Interviewer: What is the target?

Designer: A bacterial aminopeptidase, possibly just one domain of it.

Interviewer: Here is its sequence: MPDRAHHHPVDPELLPGARNAIDTCLRLKPQERITIITDTVTRGIAGALQSEVERVGSDYSLFVLEHHARRPLKYMPEIILDDLALSQVSIFAAQSQPGDLSARTQMTNVVNRHHIRHAHMVNINRQIMLEGMRADFCAVDELSQRLV

And the starting 71-residue minibinder: HKPPYFFFFGGVFIRRPPITKNEELRKKLSAAFNKVDQVMAEHPPDDEEGKKAAQKAFDEFQKVVNEAEKQ

Predicted complex (target, then binder):
């Protein structure tokens, strides 16, 4: 079962980076469905992403990997792959572990097969959310010139 | 004109997945993206060598994307 109803306190410092991910990077629309895949270590960051998805109003599922299988994962749980195949947008925000390459490959194969707009945030941490997710978009905006 | 993909430390964003009916290009796309994943997984996010390696892998992925979009 998805972990959507599992509420997590939202750290407001993570919200600007999370909003950039949802709005600027993925361009999530209210009529689209998104699958969020995270783990217990990354759950706080996923909570900020979840909060921004709720603001947009899209339907979504959230999976905490440790709730669905022991880690390191040898395979991505089929419930997660099936949910992912229903979505237009997806986020993988979790830590890698030795031996989990095959499980991540199963996920990326579904993303590629279904042409899902995907955020691949392997080993994302708080510092990156506060620094990288905020700063890089100013540089991208300057280079793009035509839309922002 | 916004790019279909971009990279930063700890994340790659696919805004518009390339669509190709050429199976060899589809396999190249998968392999190139999996290389980006592997490099990101193998390095701490703040490792400068890791950042350079991830950027290099992403640049190669972008080349394959560009090839696929010309088909």
């Amino acid at each position: 079962m998805p972990d959507r109803a599992h509420h997590h306190p939202v750290d407001p410092e993570l919200l600007p980076g999370a909003r950039n991910a949802i709005d600027t990077c993925l361009r999530l629309k209210p009529q689209e469905r998104i699958t969020i895949i995270t783990d217990t270590v990354t759950r706080g960051i996923a909570g900020a992403l979840q909060s921004e998805v709720e603001r947009v109003g899209s339907d979504y599922s959230l999976f905490v990997l440790e709730h669905h299988a022991r880690r390191p994962l040898k395979y991505m749980p089929e419930i997660i792959l099936d949910d992912l195949a229903l979505s237009q947008v997806s986020i993988f925000a979790a830590q890698s572990q030795p031996g989990d390459l095959s499980a991540r490959t199963q996920m990326t194969n579904v993303v590629n097969r279904h042409h899902i707009r995907h955020a691949h945030m392997v080993n994302i941490n708080r510092q990156i959310m506060l620094e990288g997710m905020r700063a890089d978009f100013c540089a991208v905006d300057e280079l793009s010139q035509r839309l922002v | 004109h916004k790019p279909p993909y971009f990279f930063f430390f700890g994340g790659v964003f696919i805004r518009r997945p390339p669509i190709t009916k050429n199976e060899e290009l589809r396999k190249k796309l998968s392999a190139a993206f999996n290389k980006v994943d592997q490099v990101m997984a193998e390095h701490p996010p703040d490792d400068e060598e890791g950042k350079k390696a991830a950027q290099k892998a992403f640049d190669e992925f972008q080349k394959v994307v560009n090839e696929a979009e010309k088909q």

Where is the site?

Designer: It spans the target strand from Arg117 to Val122 and neighboring helices and loops. The structures are predicted, and every effect on binding is a computed judgment of the modelled interface, not a measurement.

Interviewer: Taking the starting binder as the baseline, what do R15K and A41N do?

Designer: Binder Arg15 hydrogen-bonds to the backbone of target Cys25, and Ala41's backbone bonds to target Ser96. Predicted affinity is much lower. The binder shifts, Lys15 bonds to target Asn112 and His118, and Asn41 loses Ser96. Either substitution could be responsible.

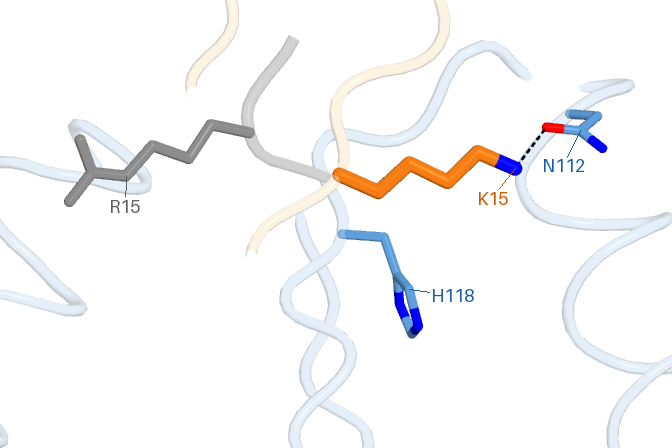
R15K near Asn112 and His118, with the old side chain gray, the new one orange and target residues blue. These views use one predicted model apiece and draw its polar contacts as dashes; the text counts only contacts that most of the models share.

Interviewer: What about R16Y?

Designer: Arg16 only grazes target Arg117. Predicted affinity is about the same. The pose moves and Tyr16 finds no lasting partner, suggesting this position contributes little here.

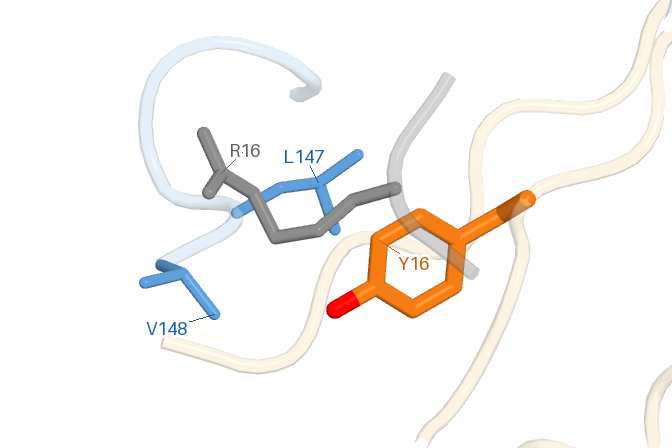
R16Y, with target Leu147 and Val148.

Interviewer: And F6Y with R15I?

Designer: Phe6 rests against target Cys25 and Phe137, and Arg15 also touches Cys25. The predicted effect is neutral. In a shifted pose, Tyr6 lacks steady contacts, but binder Phe7 takes over Cys25 and Ile15 meets target His118, which may compensate.

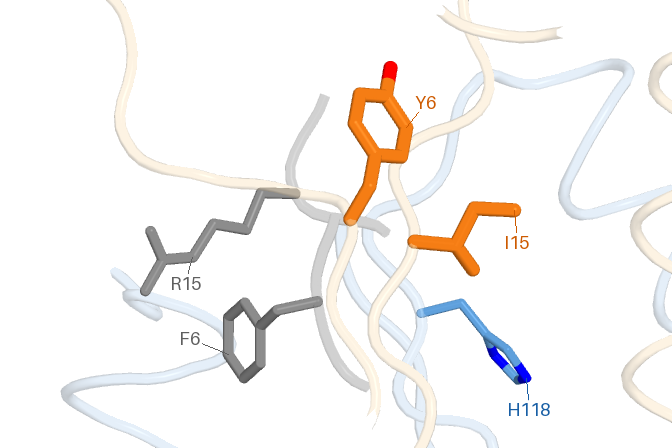
R15I and F6Y, with target His118.

Interviewer: How does A41L with D46T fare?

Designer: Ala41 bonds to target Ser96, while Asp46 brushes target Gln127. The predicted effect is strongly negative. Leu41 touches Ser96 without the hydrogen bond, Thr46 makes no steady contact, and binder Met40 loses its bond to target Asn123. Leucine may crowd the helix, though it isn't tested alone.

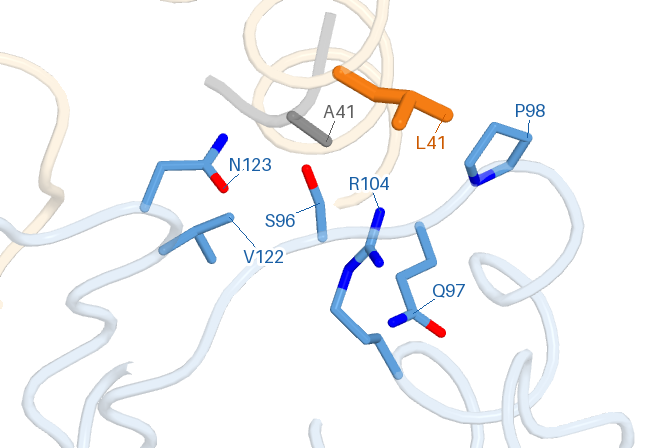
A41L amid target Ser96, Arg104 and Asn123.

Interviewer: What happens with N34Q?

Designer: Asn34, on the binder's helix, hydrogen-bonds to target Thr108. Predicted affinity hardly changes. Gln34 merely skims target Leu101 and Thr105, so that bond seems dispensable.

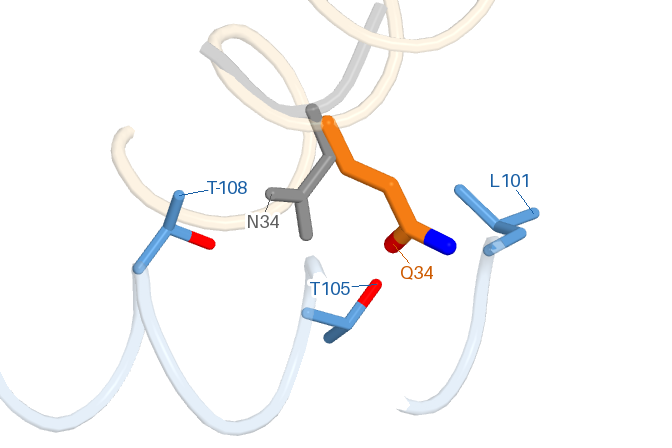
N34Q beside target Leu101, Thr105 and Thr108.

Interviewer: And S30D?

Designer: Ser30 hydrogen-bonds to target Asn112. The predicted effect is neutral. Asp30 keeps the bond, so either small polar side chain apparently serves.

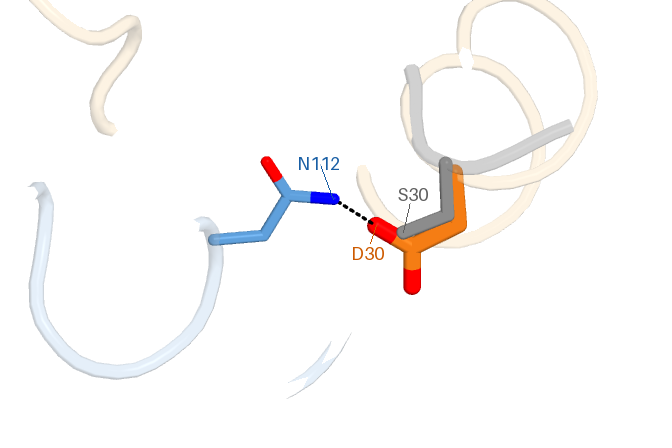
S30D facing target Asn112.

Interviewer: What about F33N with A41Y?

Designer: Phe33 lies against target Thr108 and His120, and Ala41 against Ser96. Predicted affinity is far lower. The model cannot place this design reliably, so its contacts are unknown. Losing an aromatic ring at 33 or adding bulk at 41 could each disrupt the fit.

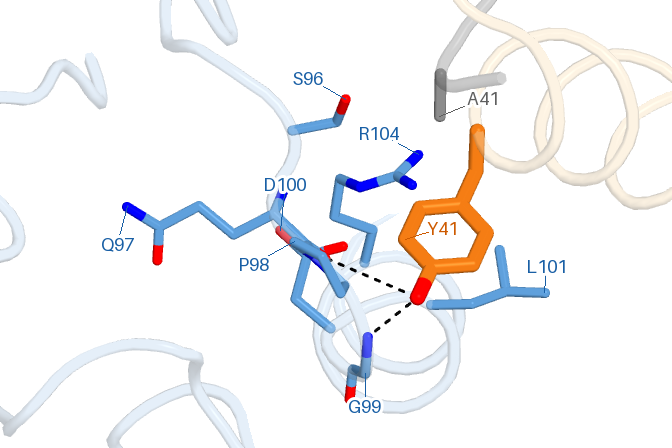
A41Y near target Ser96, Leu101 and Arg104.

Interviewer: And K2A with F9Y?

Designer: Lys2 sits near target Arg27, another positive charge, and Phe9 grazes target Ile128. Predicted affinity holds level. Ala2 brushes target Asp141 and Tyr9 settles against Ile128. Neither the charge relief nor the added packing seems to count for much.

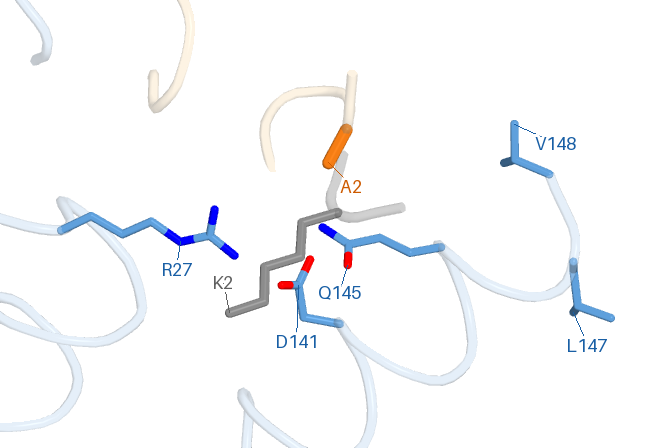
K2A, with target Arg27 and Asp141.

Interviewer: What do F6N and N34L do?

Designer: Phe6 covers target Cys25 and Phe137, and Asn34 bonds to target Thr108. The predicted effect is positive, and this design becomes the baseline. Asn6 has no stable partner, while Leu34 leans on target Thr105, whose methyl group may suit it. The pose shifts, bringing binder Phe7 onto Cys25 and Val12 onto target Met121 and Met133. F6Y with R15I gives a similar shift without a gain, so that alone is unlikely to explain it, and neither substitution is isolated.

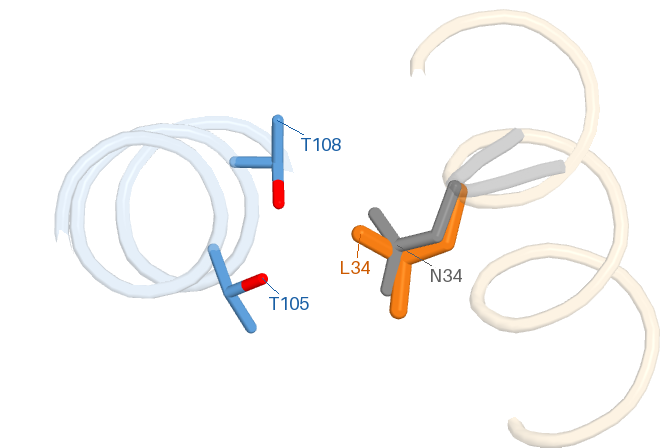
N34L beside target Thr105 and Thr108.

Interviewer: What does P3L do on that baseline?

Designer: Pro3, in a binder loop, has no consistent target contact. Predicted affinity is higher, so Leu3 joins Asn6 and Leu34 in the baseline. It nestles against target Thr24, Phe137 and Asp141, and its backbone bonds to Arg27. Binder Arg15 also gains a bond to target Ile116's backbone. Leucine probably helps by covering a partly nonpolar patch, and it offers a backbone NH that proline lacks.

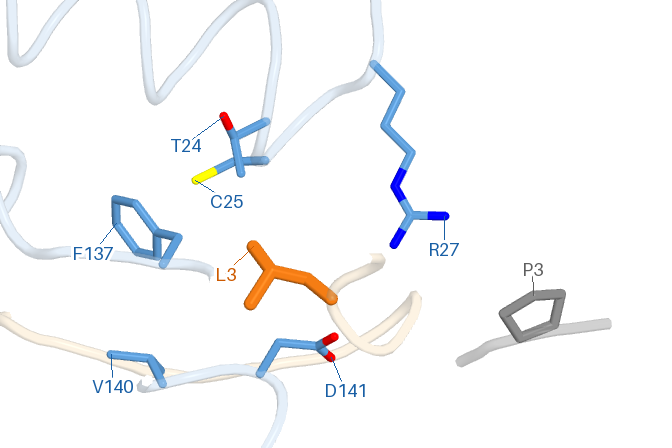
P3L among target Thr24, Arg27, Phe137 and Asp141.

Interviewer: And R15E with I19D?

Designer: Arg15 now lies along target Val111 and His118 and bonds to the backbones of Ile116 and His118. Ile19 touches target His115. The predicted effect is strongly negative. Asp19 still meets His115, but Glu15 keeps only the His118 backbone bond. Glutamate's carboxylate cannot donate a hydrogen bond as arginine does, which may explain part of the loss.

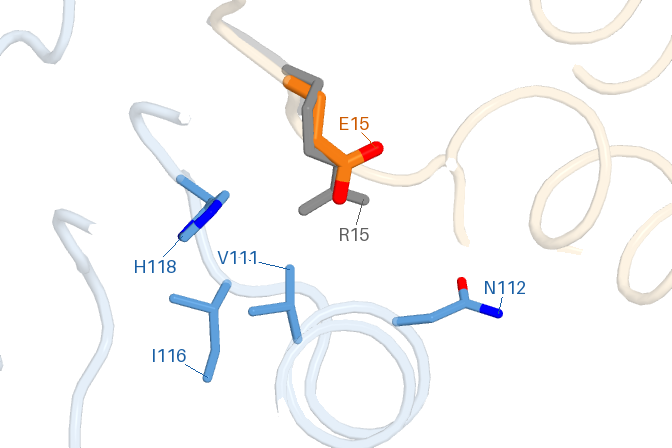
R15E, with target Val111, Ile116 and His118.

Interviewer: How about H1S with R15H?

Designer: His1 skims target Cys138 and Asp141, while Arg15 spans Val111, Ile116 and His118. Predicted affinity is lower. Ser1 has no steady contact. His15 keeps the His118 backbone bond and adds one to target Asn112, but loses Val111 and Ile116, perhaps for lack of reach.

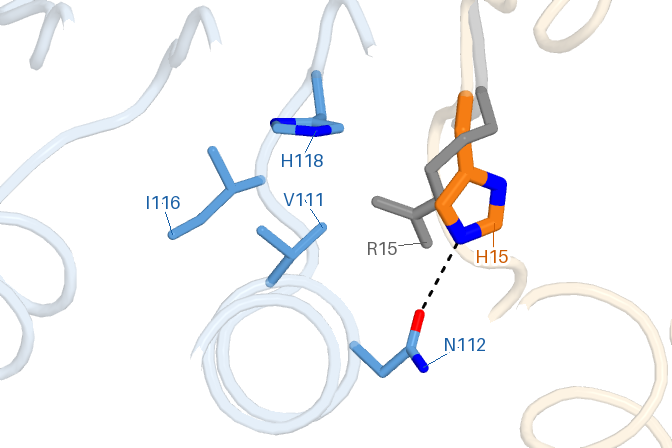
R15H near target Val111, Asn112, Ile116 and His118.

Interviewer: And R15E with L29R?

Designer: Arg15 holds those same partners, and Leu29 has none. The predicted effect is negative. Arg29 just reaches target Asn112, Glu15 retains only its backbone bond, and binder Leu3 loses target Arg27 and Phe137. The weakened contacts at 15 and 3 may both matter.

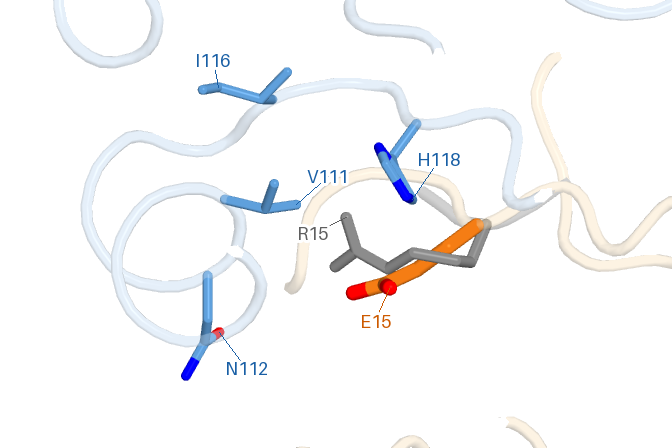
R15E beside target Val111, Asn112 and His118.

Interviewer: What about N6Y with R15E?

Designer: Asn6 has no lasting contact, whereas Arg15 grips the target strand. Predicted affinity is much lower. The binder shifts, Tyr6 displaces Phe7 from target Cys25, and Glu15 only grazes target Arg117. Leu3 again loses Arg27 and Phe137. An aromatic at 6 may encourage the starting arrangement, though its share is uncertain.

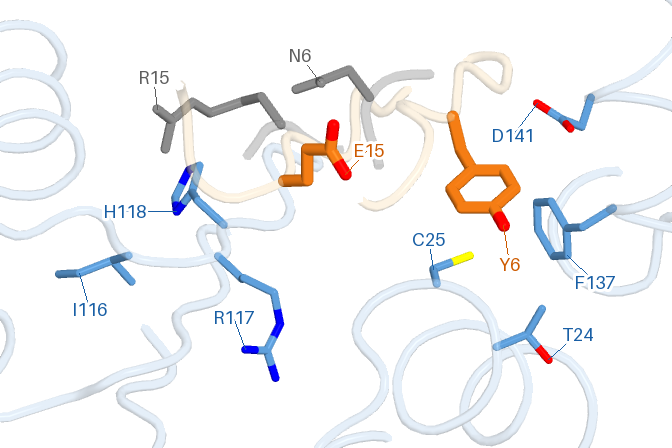
R15E and N6Y, with target Cys25, Arg117 and His118.

Interviewer: And R15E with R16Y?

Designer: Arg15 has its baseline contacts, and Arg16 rests against target Arg117 despite their like charges. The predicted effect is negative. Tyr16 keeps Arg117 and bonds to the backbones of target Cys25 and Leu26, but Glu15 has only its backbone bond. Since R16Y alone is neutral in the starting binder, glutamate is the likelier cause.

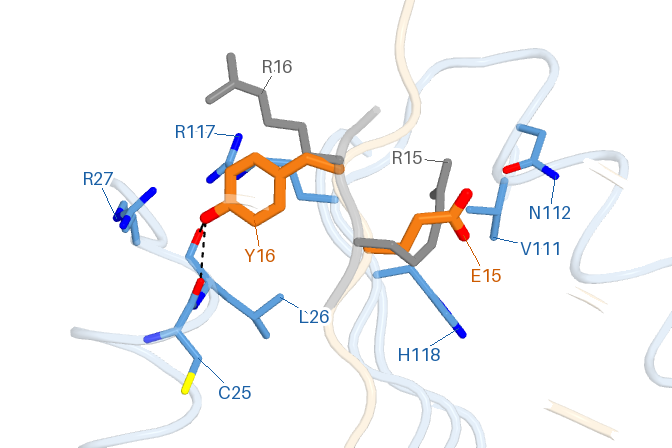
R15E and R16Y, with target Cys25, Leu26, Arg117 and His118.

Interviewer: What happens with R15D and F33L?

Designer: Arg15 and Phe33 both touch target Val111 and His118, and Phe33 also meets Thr108 and His120. Predicted affinity is far lower. No trustworthy pose emerges, so I can only infer that shrinking both side chains undermines their shared patch.

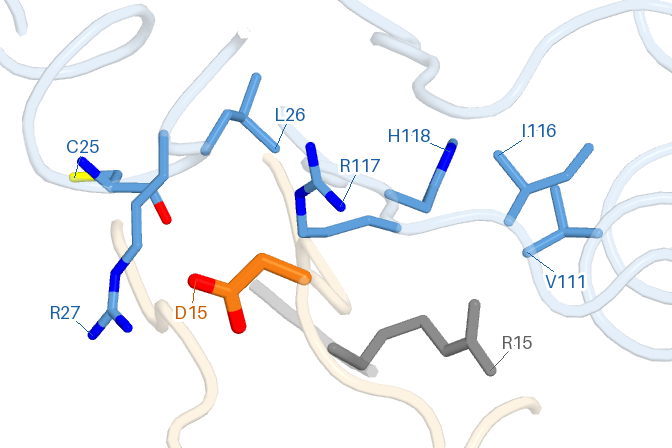
R15D overlaid on the baseline pose, with target Val111, Ile116 and His118.

Interviewer: Which design is best overall?

Designer: The one carrying P3L, F6N and N34L. Its predicted affinity is much higher than the starting binder's, and its interface is modelled with confidence.

Its sequence is: HKLPYNFFFGGVFIRRPPITKNEELRKKLSAAFLKVDQVMAEHPPDDEEGKKAAQKAFDEFQKVVNEAEKQ

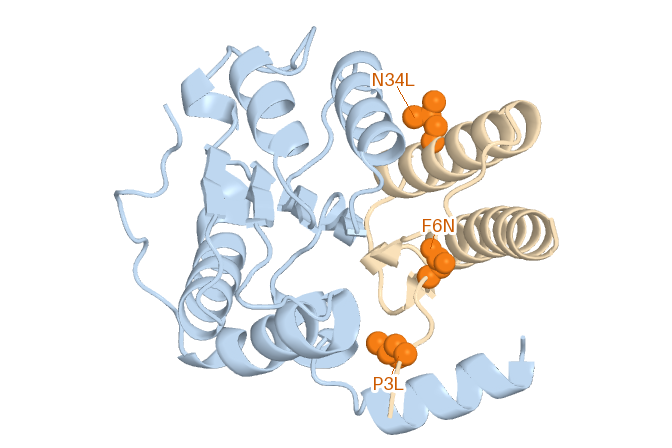
The final complex, target pale blue and binder pale orange, with the substituted side chains as orange spheres.

Interviewer: So what does this target want from a binder?

Designer: The predictions favor a binder strand pairing with target His118 and His120 through the backbones of Arg15 and Phe13, with nonpolar Phe7, Val12 and Ile14 covering target Cys25, Leu26, Met121 and Met133. They favor leucine at 3, reaching target Phe137, and, as a pair, asparagine at 6 and leucine at 34.

Position 15 seems best served by arginine's length and hydrogen-bond donors, though isoleucine is tolerated in an earlier design. The helix keeps a small polar residue at 30, aromatic Phe33, small Ala41, and Asp37, whose salt bridge to target Arg104 is never varied. The predictions disfavor acids or histidine at 15, smaller residues at 33 and larger ones at 41, although each of those warnings comes from paired substitutions.